Designing a minibinder against acylphosphatase

The target is acylphosphatase from Pancrustacea: MGVDDAHQIVSVEFEVYGHVQGVYFTKYCRDRAMELGLGGWVKNSKRGTIVGKVQGTKDQVENMVNWLSRTGSPGSKIERCELRDFEYLARQDFRGFSIRF

The starting binder is: SYDHLKRKLKERANELKASKSPDRIEVGKLMEQLFELVDSGNLDPKKLREIAKKAKKIKDESKDQDLKNQIGFFIWDIKGLLRRLQ

The two are predicted to dock like this:
Amino acid sequence: MGVDDAHQIVSVEFEVYGHVQGVYFTKYCRDRAMELGLGGWVKNSKRGTIVGKVQGTKDQVENMVNWLSRTGSPGSKIERCELRDFEYLARQDFRGFSIRF
Amino acid sequence: SYDHLKRKLKERANELKASKSPDRIEVGKLMEQLFELVDSGNLDPKKLREIAKKAKKIKDESKDQDLKNQIGFFIWDIKGLLRRLQ
């Protein structure tokens, strides 16, 4: 956020509702997360949603959440993105961002 | 320096205040209030907590998930400032 918070690491879990499966959402999600330097994972849920966890600086996590909420993959129609389990971390738990099955 | 935070707050506040949603407008006003505290250097913890409390009430009562997410990050910014003042 500010210069004083530039290296602070946060973690959040997300669930994306809408027409979000069958539109390569997990692939685009991973690509976007890697562009932003974020760690974590994403998968299709049995509920028809996209679920995952993202970790990194507050600014980049915020950028990722905005993408999950407003853009998504081509062809997706995002209804909403819910967040839970907000945490501050000393360091990331993941070295990259993966698609889970 | 708080230059990045101030720029973000100003941009987000202007976007929210341009909305027709009363809740979005009110959150935009709260972001302006935080901007003024940061810009003036008057980071009074009591005022910071008051802004966070008002923001949390709007977040808890809103059905606008995008706004709720924006408020969450805004509260994180305030908590970061409070932690530095301890």

All structures and outcomes here are computed predictions, and binding has not been measured.

Variant 1. Problem: What follows from editing the binder S to T at position 1, Q to I at 65, F to Y at 73 and R to E at 83? Solution: The predicted effect is strongly negative, with no reliable placement on the target. Binder F73 originally rests against target V61, E62 and V65, where an added hydroxyl may fit poorly, though any of the edits could contribute.

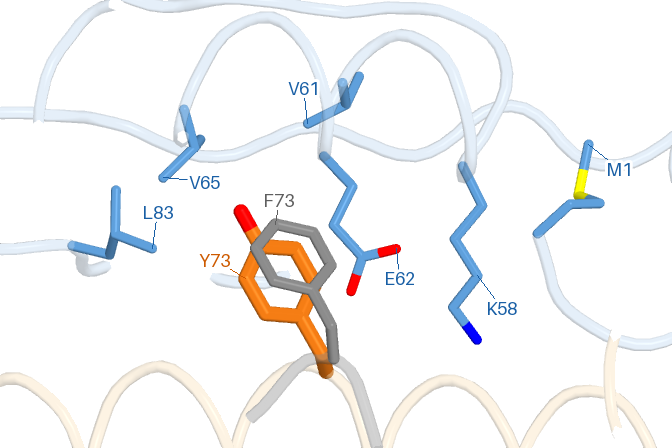
F to Y at position 73 near target V61, E62 and V65, with the old side chain gray, the new orange and the target blue. Each close-up shows one of several predicted models, with close polar atoms joined by dashes; a bond that most other predictions lack is treated as absent in the text.

Variant 2. Problem: What about Q to V at position 70, F to N at 73 and R to H at 84? Solution: This scores below the baseline, still the starting design, and its docking is uncertain. Small, polar asparagine probably covers the target's valines less well than phenylalanine.

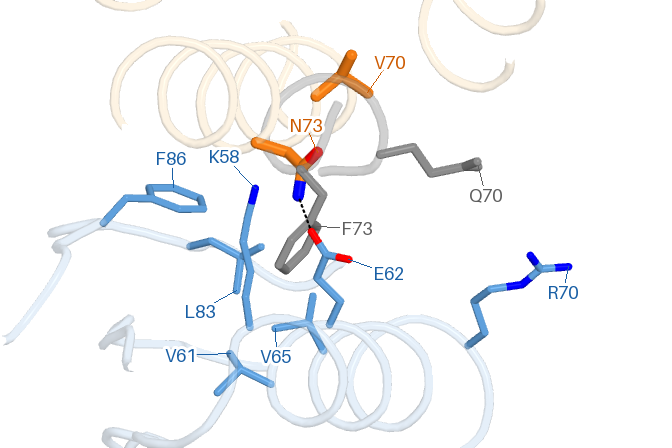
F to N at position 73 and Q to V at 70, near target V61, V65 and R70.

Variant 3. Problem: How do Y to N at position 2, D to E at 66, G to I at 80 and R to M at 84 fare? Solution: They are predicted to be highly advantageous and enter the baseline. Where glycine only grazes target D5, binder I80 meets target V3, Q8 and Y88, plausibly filling empty space. Binder M84 shifts from target D4 to G2 and V3, while binder S1 and N2 gain hydrogen bonds to the target's N-terminal segment. Binder E66 preserves the salt bridge to target R70.

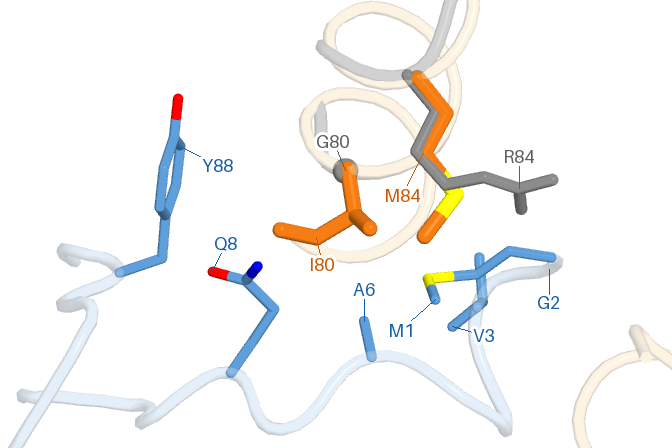
R to M at position 84 and G to I at 80 near target V3, Q8 and Y88, with the old binder overlaid on the new pose.

Variant 4. Problem: What comes of L to Y at both positions 5 and 81? Solution: The variant is a poorer predicted binder. Both tyrosines touch target V3 as the leucines do, but binder S1 loses its hydrogen bonds to target D4, perhaps displaced by the added bulk.

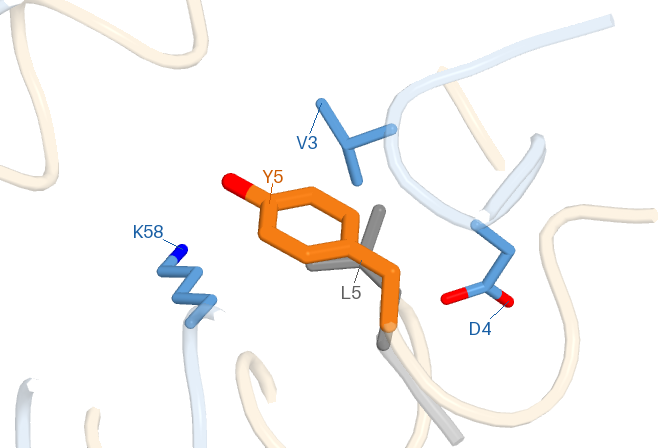
L to Y at position 5, near target V3 and D4.

Variant 5. Problem: What about E to L at position 66, F to Y at 73 and L to F at 81? Solution: The set is predicted to be very damaging, and no dependable complex emerges. Leucine cannot form the salt bridge to target R70, and tyrosine again brings a hydroxyl to a largely nonpolar patch.

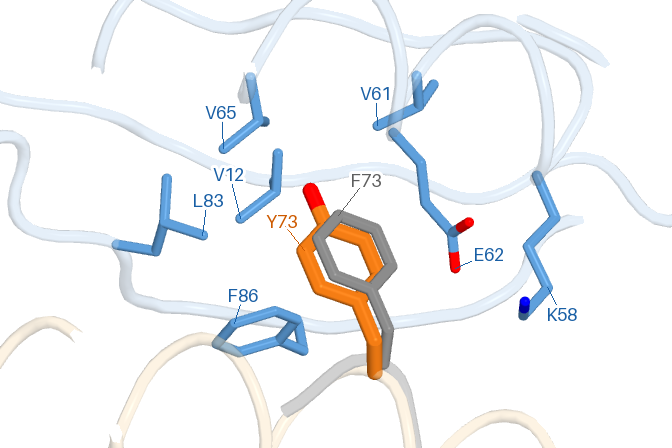
F to Y at position 73, near target V61, L83 and F86.

Variant 6. Problem: How do K to D at position 20 and W to I at 76 compare? Solution: The variant scores far above the baseline and replaces it. Binder W76 lies against target Q8, V10, K58 and Y88, whereas I76 meets target F86 and E87. Position 20 makes no lasting contact either way, so a better fit of the smaller side chain at 76 is the likelier explanation.

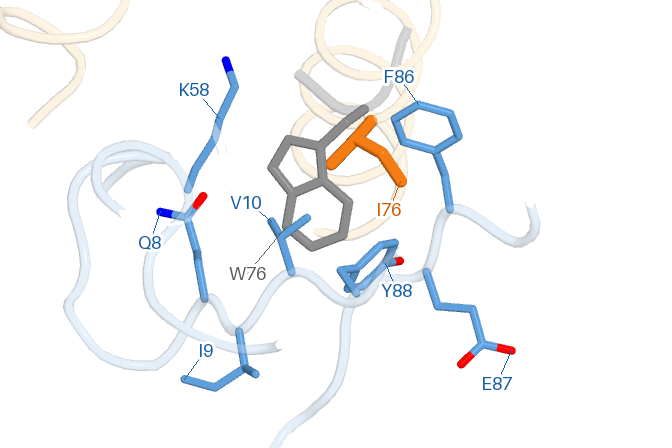
W to I at position 76, near target V10, F86, E87 and Y88.

Variant 7. Problem: What follows from R to K at position 7, I to L at 76 and M to R at 84? Solution: The predicted effect is positive, and all three are carried forward. Binder L76 adds target V10 and Y88 to its neighbours, suggesting that leucine's shape suits this surface. Binder R84 exchanges contact with target G2 and V3 for a hydrogen bond to Q8, while position 7 stays off the interface.

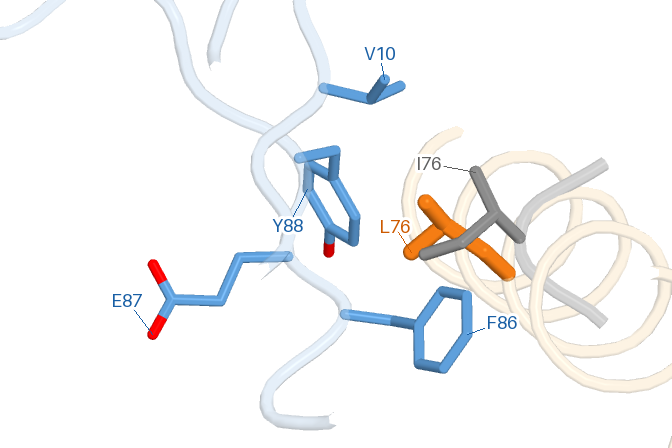
I to L at position 76, near target V10, F86, E87 and Y88.

Variant 8. Problem: What about N to Y at position 2, P to E at 45, A to G at 52 and R to K at 83? Solution: They are predicted to be tolerated, and the baseline stays. Positions 45 and 52 lie off the interface, position 2 still only brushes target D5, and lysine keeps arginine's contact with target Y88.

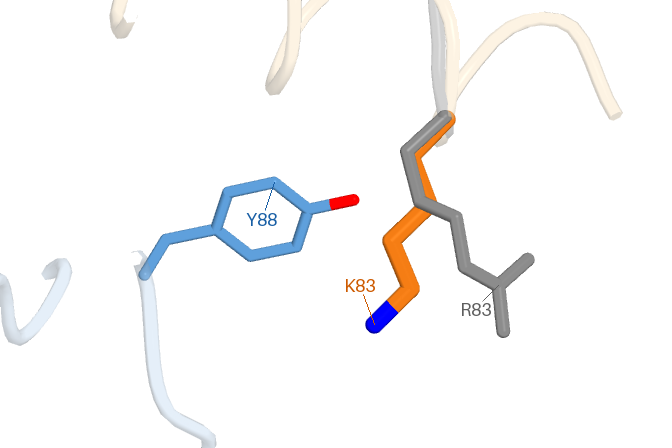
R to K at position 83, beside target Y88.

Variant 9. Problem: How do F to I at position 73 and R to M at 84 fare? Solution: The pair scores far below the baseline. Binder I73 no longer reaches target V61, V65 or L83, suggesting that this patch needs the broad ring. Binder M84 also gives up the hydrogen bond to target Q8.

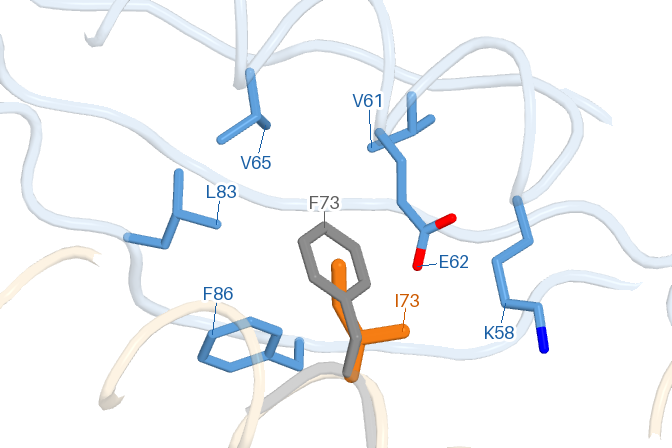
F to I at position 73, near target V61, V65 and L83.

Variant 10. Problem: What comes of S to V at position 1, E to W at 66, K to F at 79 and R to H at 84? Solution: The predicted effect is negative. Lost polar links may explain it: position 1's backbone hydrogen bonds to target V3 and D5, position 66's salt bridge to target R70, and position 84's hydrogen bond to target Q8.

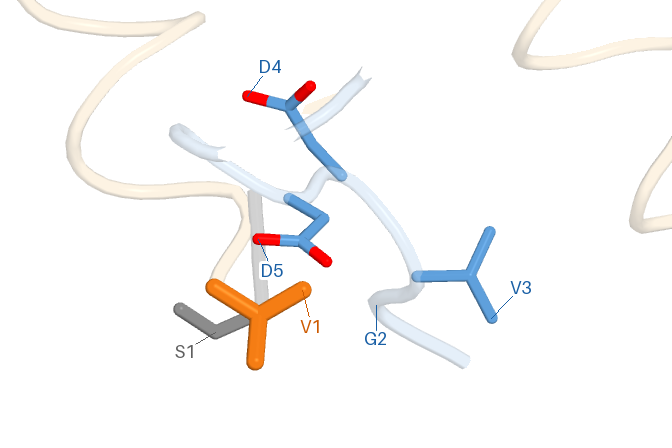
S to V at position 1, near target G2, V3 and D5.

Variant 11. Problem: What about K to R at position 8, L to I at 76 and I to D at 80? Solution: This is a poorer predicted binder. Position 8 trades its salt bridge with target D59 for a place beside like-charged target K58, and binder I76 loses target V10 and E87. Binder D80 hydrogen-bonds to target Q8, apparently without compensating.

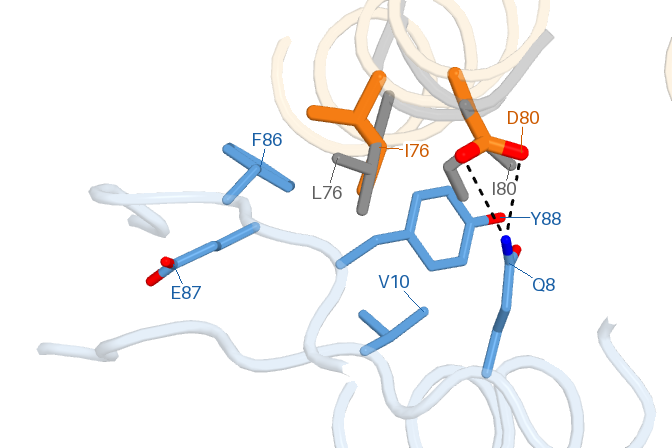
L to I at position 76 and I to D at 80, near target Q8, V10 and Y88.

Variant 12. Problem: What follows from H to Y at position 4, F to Q at 73, L to Y at 76 and D to K at 77? Solution: The combination is predicted to be severely damaging, leaving the binder's placement unresolved. It alters the central nonpolar side chains and reverses the charge that pairs with target K58, and either could be costly.

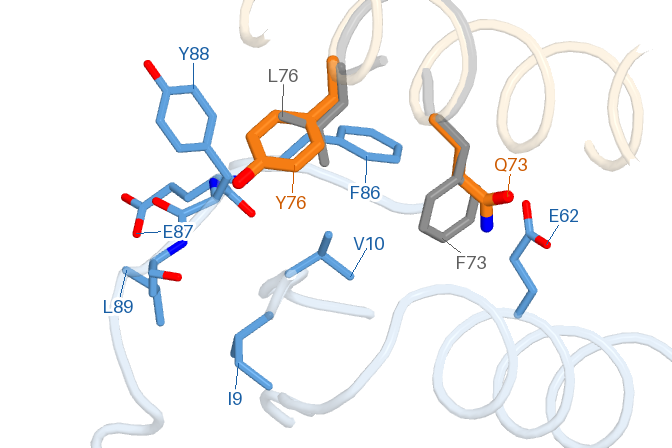
F to Q at position 73 and L to Y at 76, overlaid on the baseline's pose near target V10, E62 and F86.

Variant 13. Problem: How do E to R at position 66 and L to I at 76 compare? Solution: They score below the baseline. Binder R66 puts a positive charge beside target R70, likely turning attraction into repulsion, and binder I76 falls short of target V10 and Y88.

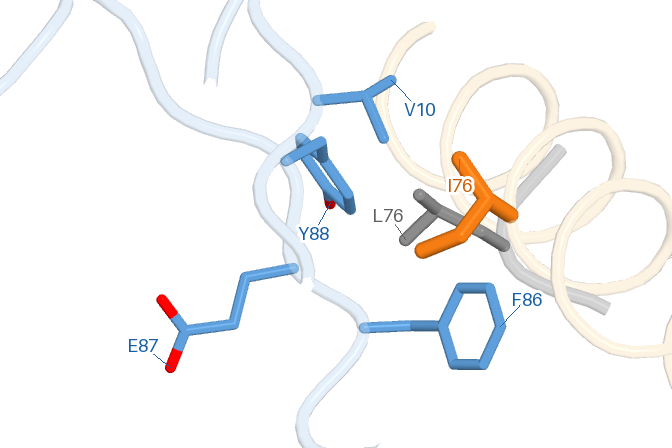
L to I at position 76, near target V10, F86 and Y88.

Variant 14. Problem: What about K to F at position 8 and D to H at 77? Solution: The predicted effect is strongly negative. Salt bridges to target D59 and K58 both disappear. The new rings each touch target K58, but that seems a poor substitute for paired charges.

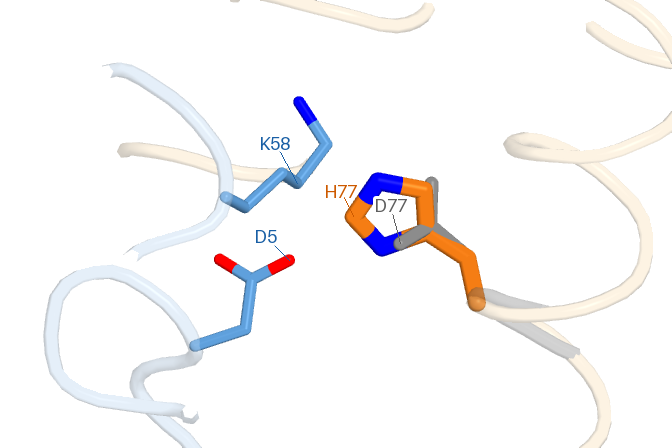
D to H at position 77, near target D5 and K58.

Variant 15. Problem: What comes of S to N at position 1, K to G at 8, L to P at 76 and I to V at 80? Solution: The result is a much poorer predicted binder. Positions 1 and 8 disengage, binder P76 loses target V10 and E87, and binder V80 loses target Q8. Glycine and proline may also destabilize their helices.

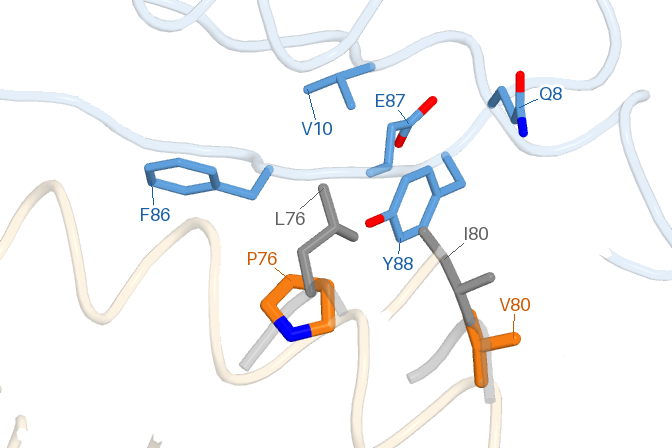
L to P at position 76 and I to V at 80, near target Q8, V10 and Y88.

Variant 16. Problem: How do D to K at position 3, L to D at 5, D to P at 77 and R to A at 84 fare? Solution: They score far below the baseline. The salt bridge to target K58 goes, as do hydrogen bonds from positions 5 and 84 to target D5 and Q8. Proline may additionally distort the main interface helix.

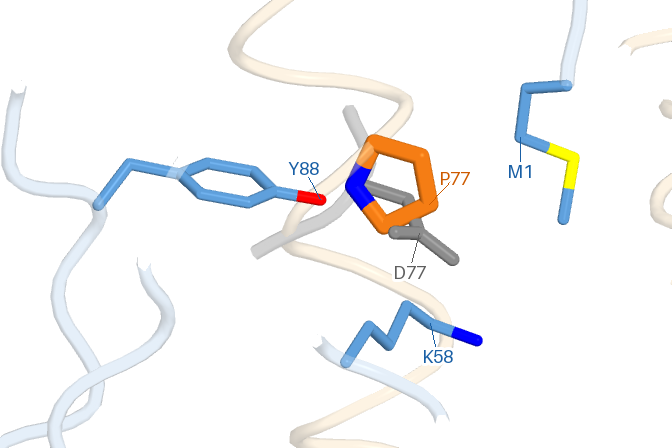
D to P at position 77, near target M1, K58 and Y88.

Variant 17. Problem: What follows from N to Y at position 2 and V to I at 38? Solution: The predicted effect is neutral, and neither edit is kept. Position 2 skims target D5 with either side chain, and position 38 remains outside the interface.

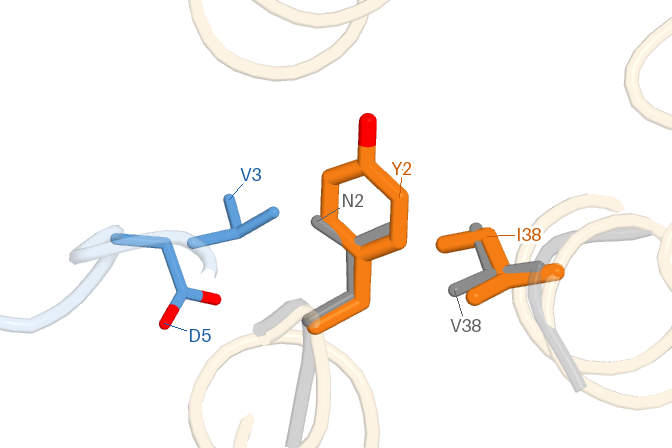
N to Y at position 2 and V to I at 38, with target V3 and D5.

Variant 18. Problem: What about S to D at position 1, N to S at 2, H to E at 4 and Q to L at 65? Solution: These are predicted to be very damaging. Binder D1 loses its backbone hydrogen bonds and sits near acidic target D5, while binder E4 loses target A6 and D59, both consistent with charge repulsion. Binder L65 also lets go of target C81.

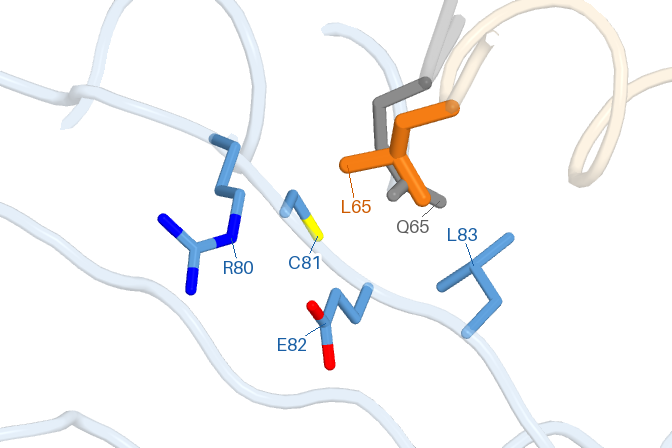
Q to L at position 65, near target R80, C81 and E82.

Variant 19. Problem: How do D to E at position 3 and R to M at 84 compare? Solution: The variant scores below the baseline. Binder M84 touches target V3 instead of hydrogen-bonding to Q8, and binder E3 and L5 lose their links to target D5. Arginine appears preferable in this setting, although methionine is part of the gain in variant 3.

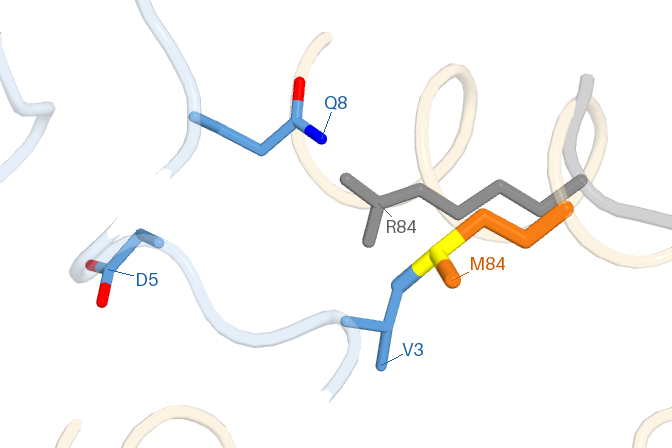
R to M at position 84, near target V3, D5 and Q8.

The best design is variant 7, which builds on variants 3 and 6 and scores far above the start, with a confidently predicted interface: SNDHLKKKLKERANELKASDSPDRIEVGKLMEQLFELVDSGNLDPKKLREIAKKAKKIKDESKDQELKNQIGFFILDIKILLRRLQ

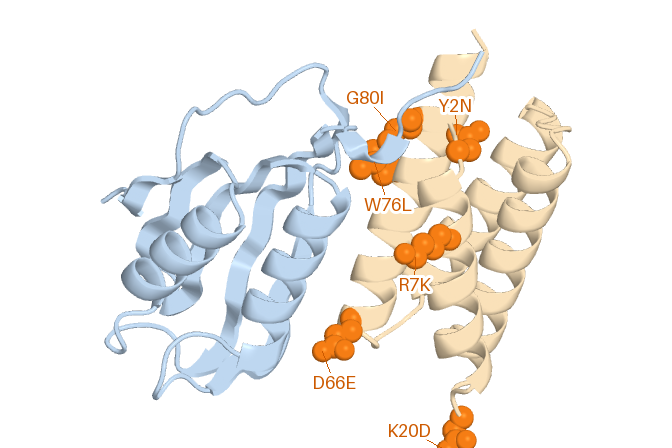
The final complex, with the target pale blue, the binder pale orange and side chains that differ from the start as orange spheres.

The predictions favor a nonpolar ridge on the binder's fourth helix: phenylalanine at 73 over target V61, V65, L83 and F86, leucine at 76 against target V10 and F86 to Y88, and isoleucine at 80 against target Q8 and Y88. Around it they favor complementary charges, with binder E66, D77 and K8 facing target R70, K58 and D59 respectively. Hydrogen bonds line the edges, from binder S1 and L5 to the target's N-terminal segment, and from binder H4, N69 and R84 to target D59, C81 and Q8.

They disfavor replacing binder F73, large rings at 76, broken salt bridges, acids at 1 and 4, and proline in the interface helix. Because every variant combines edits, each of these preferences remains an inference.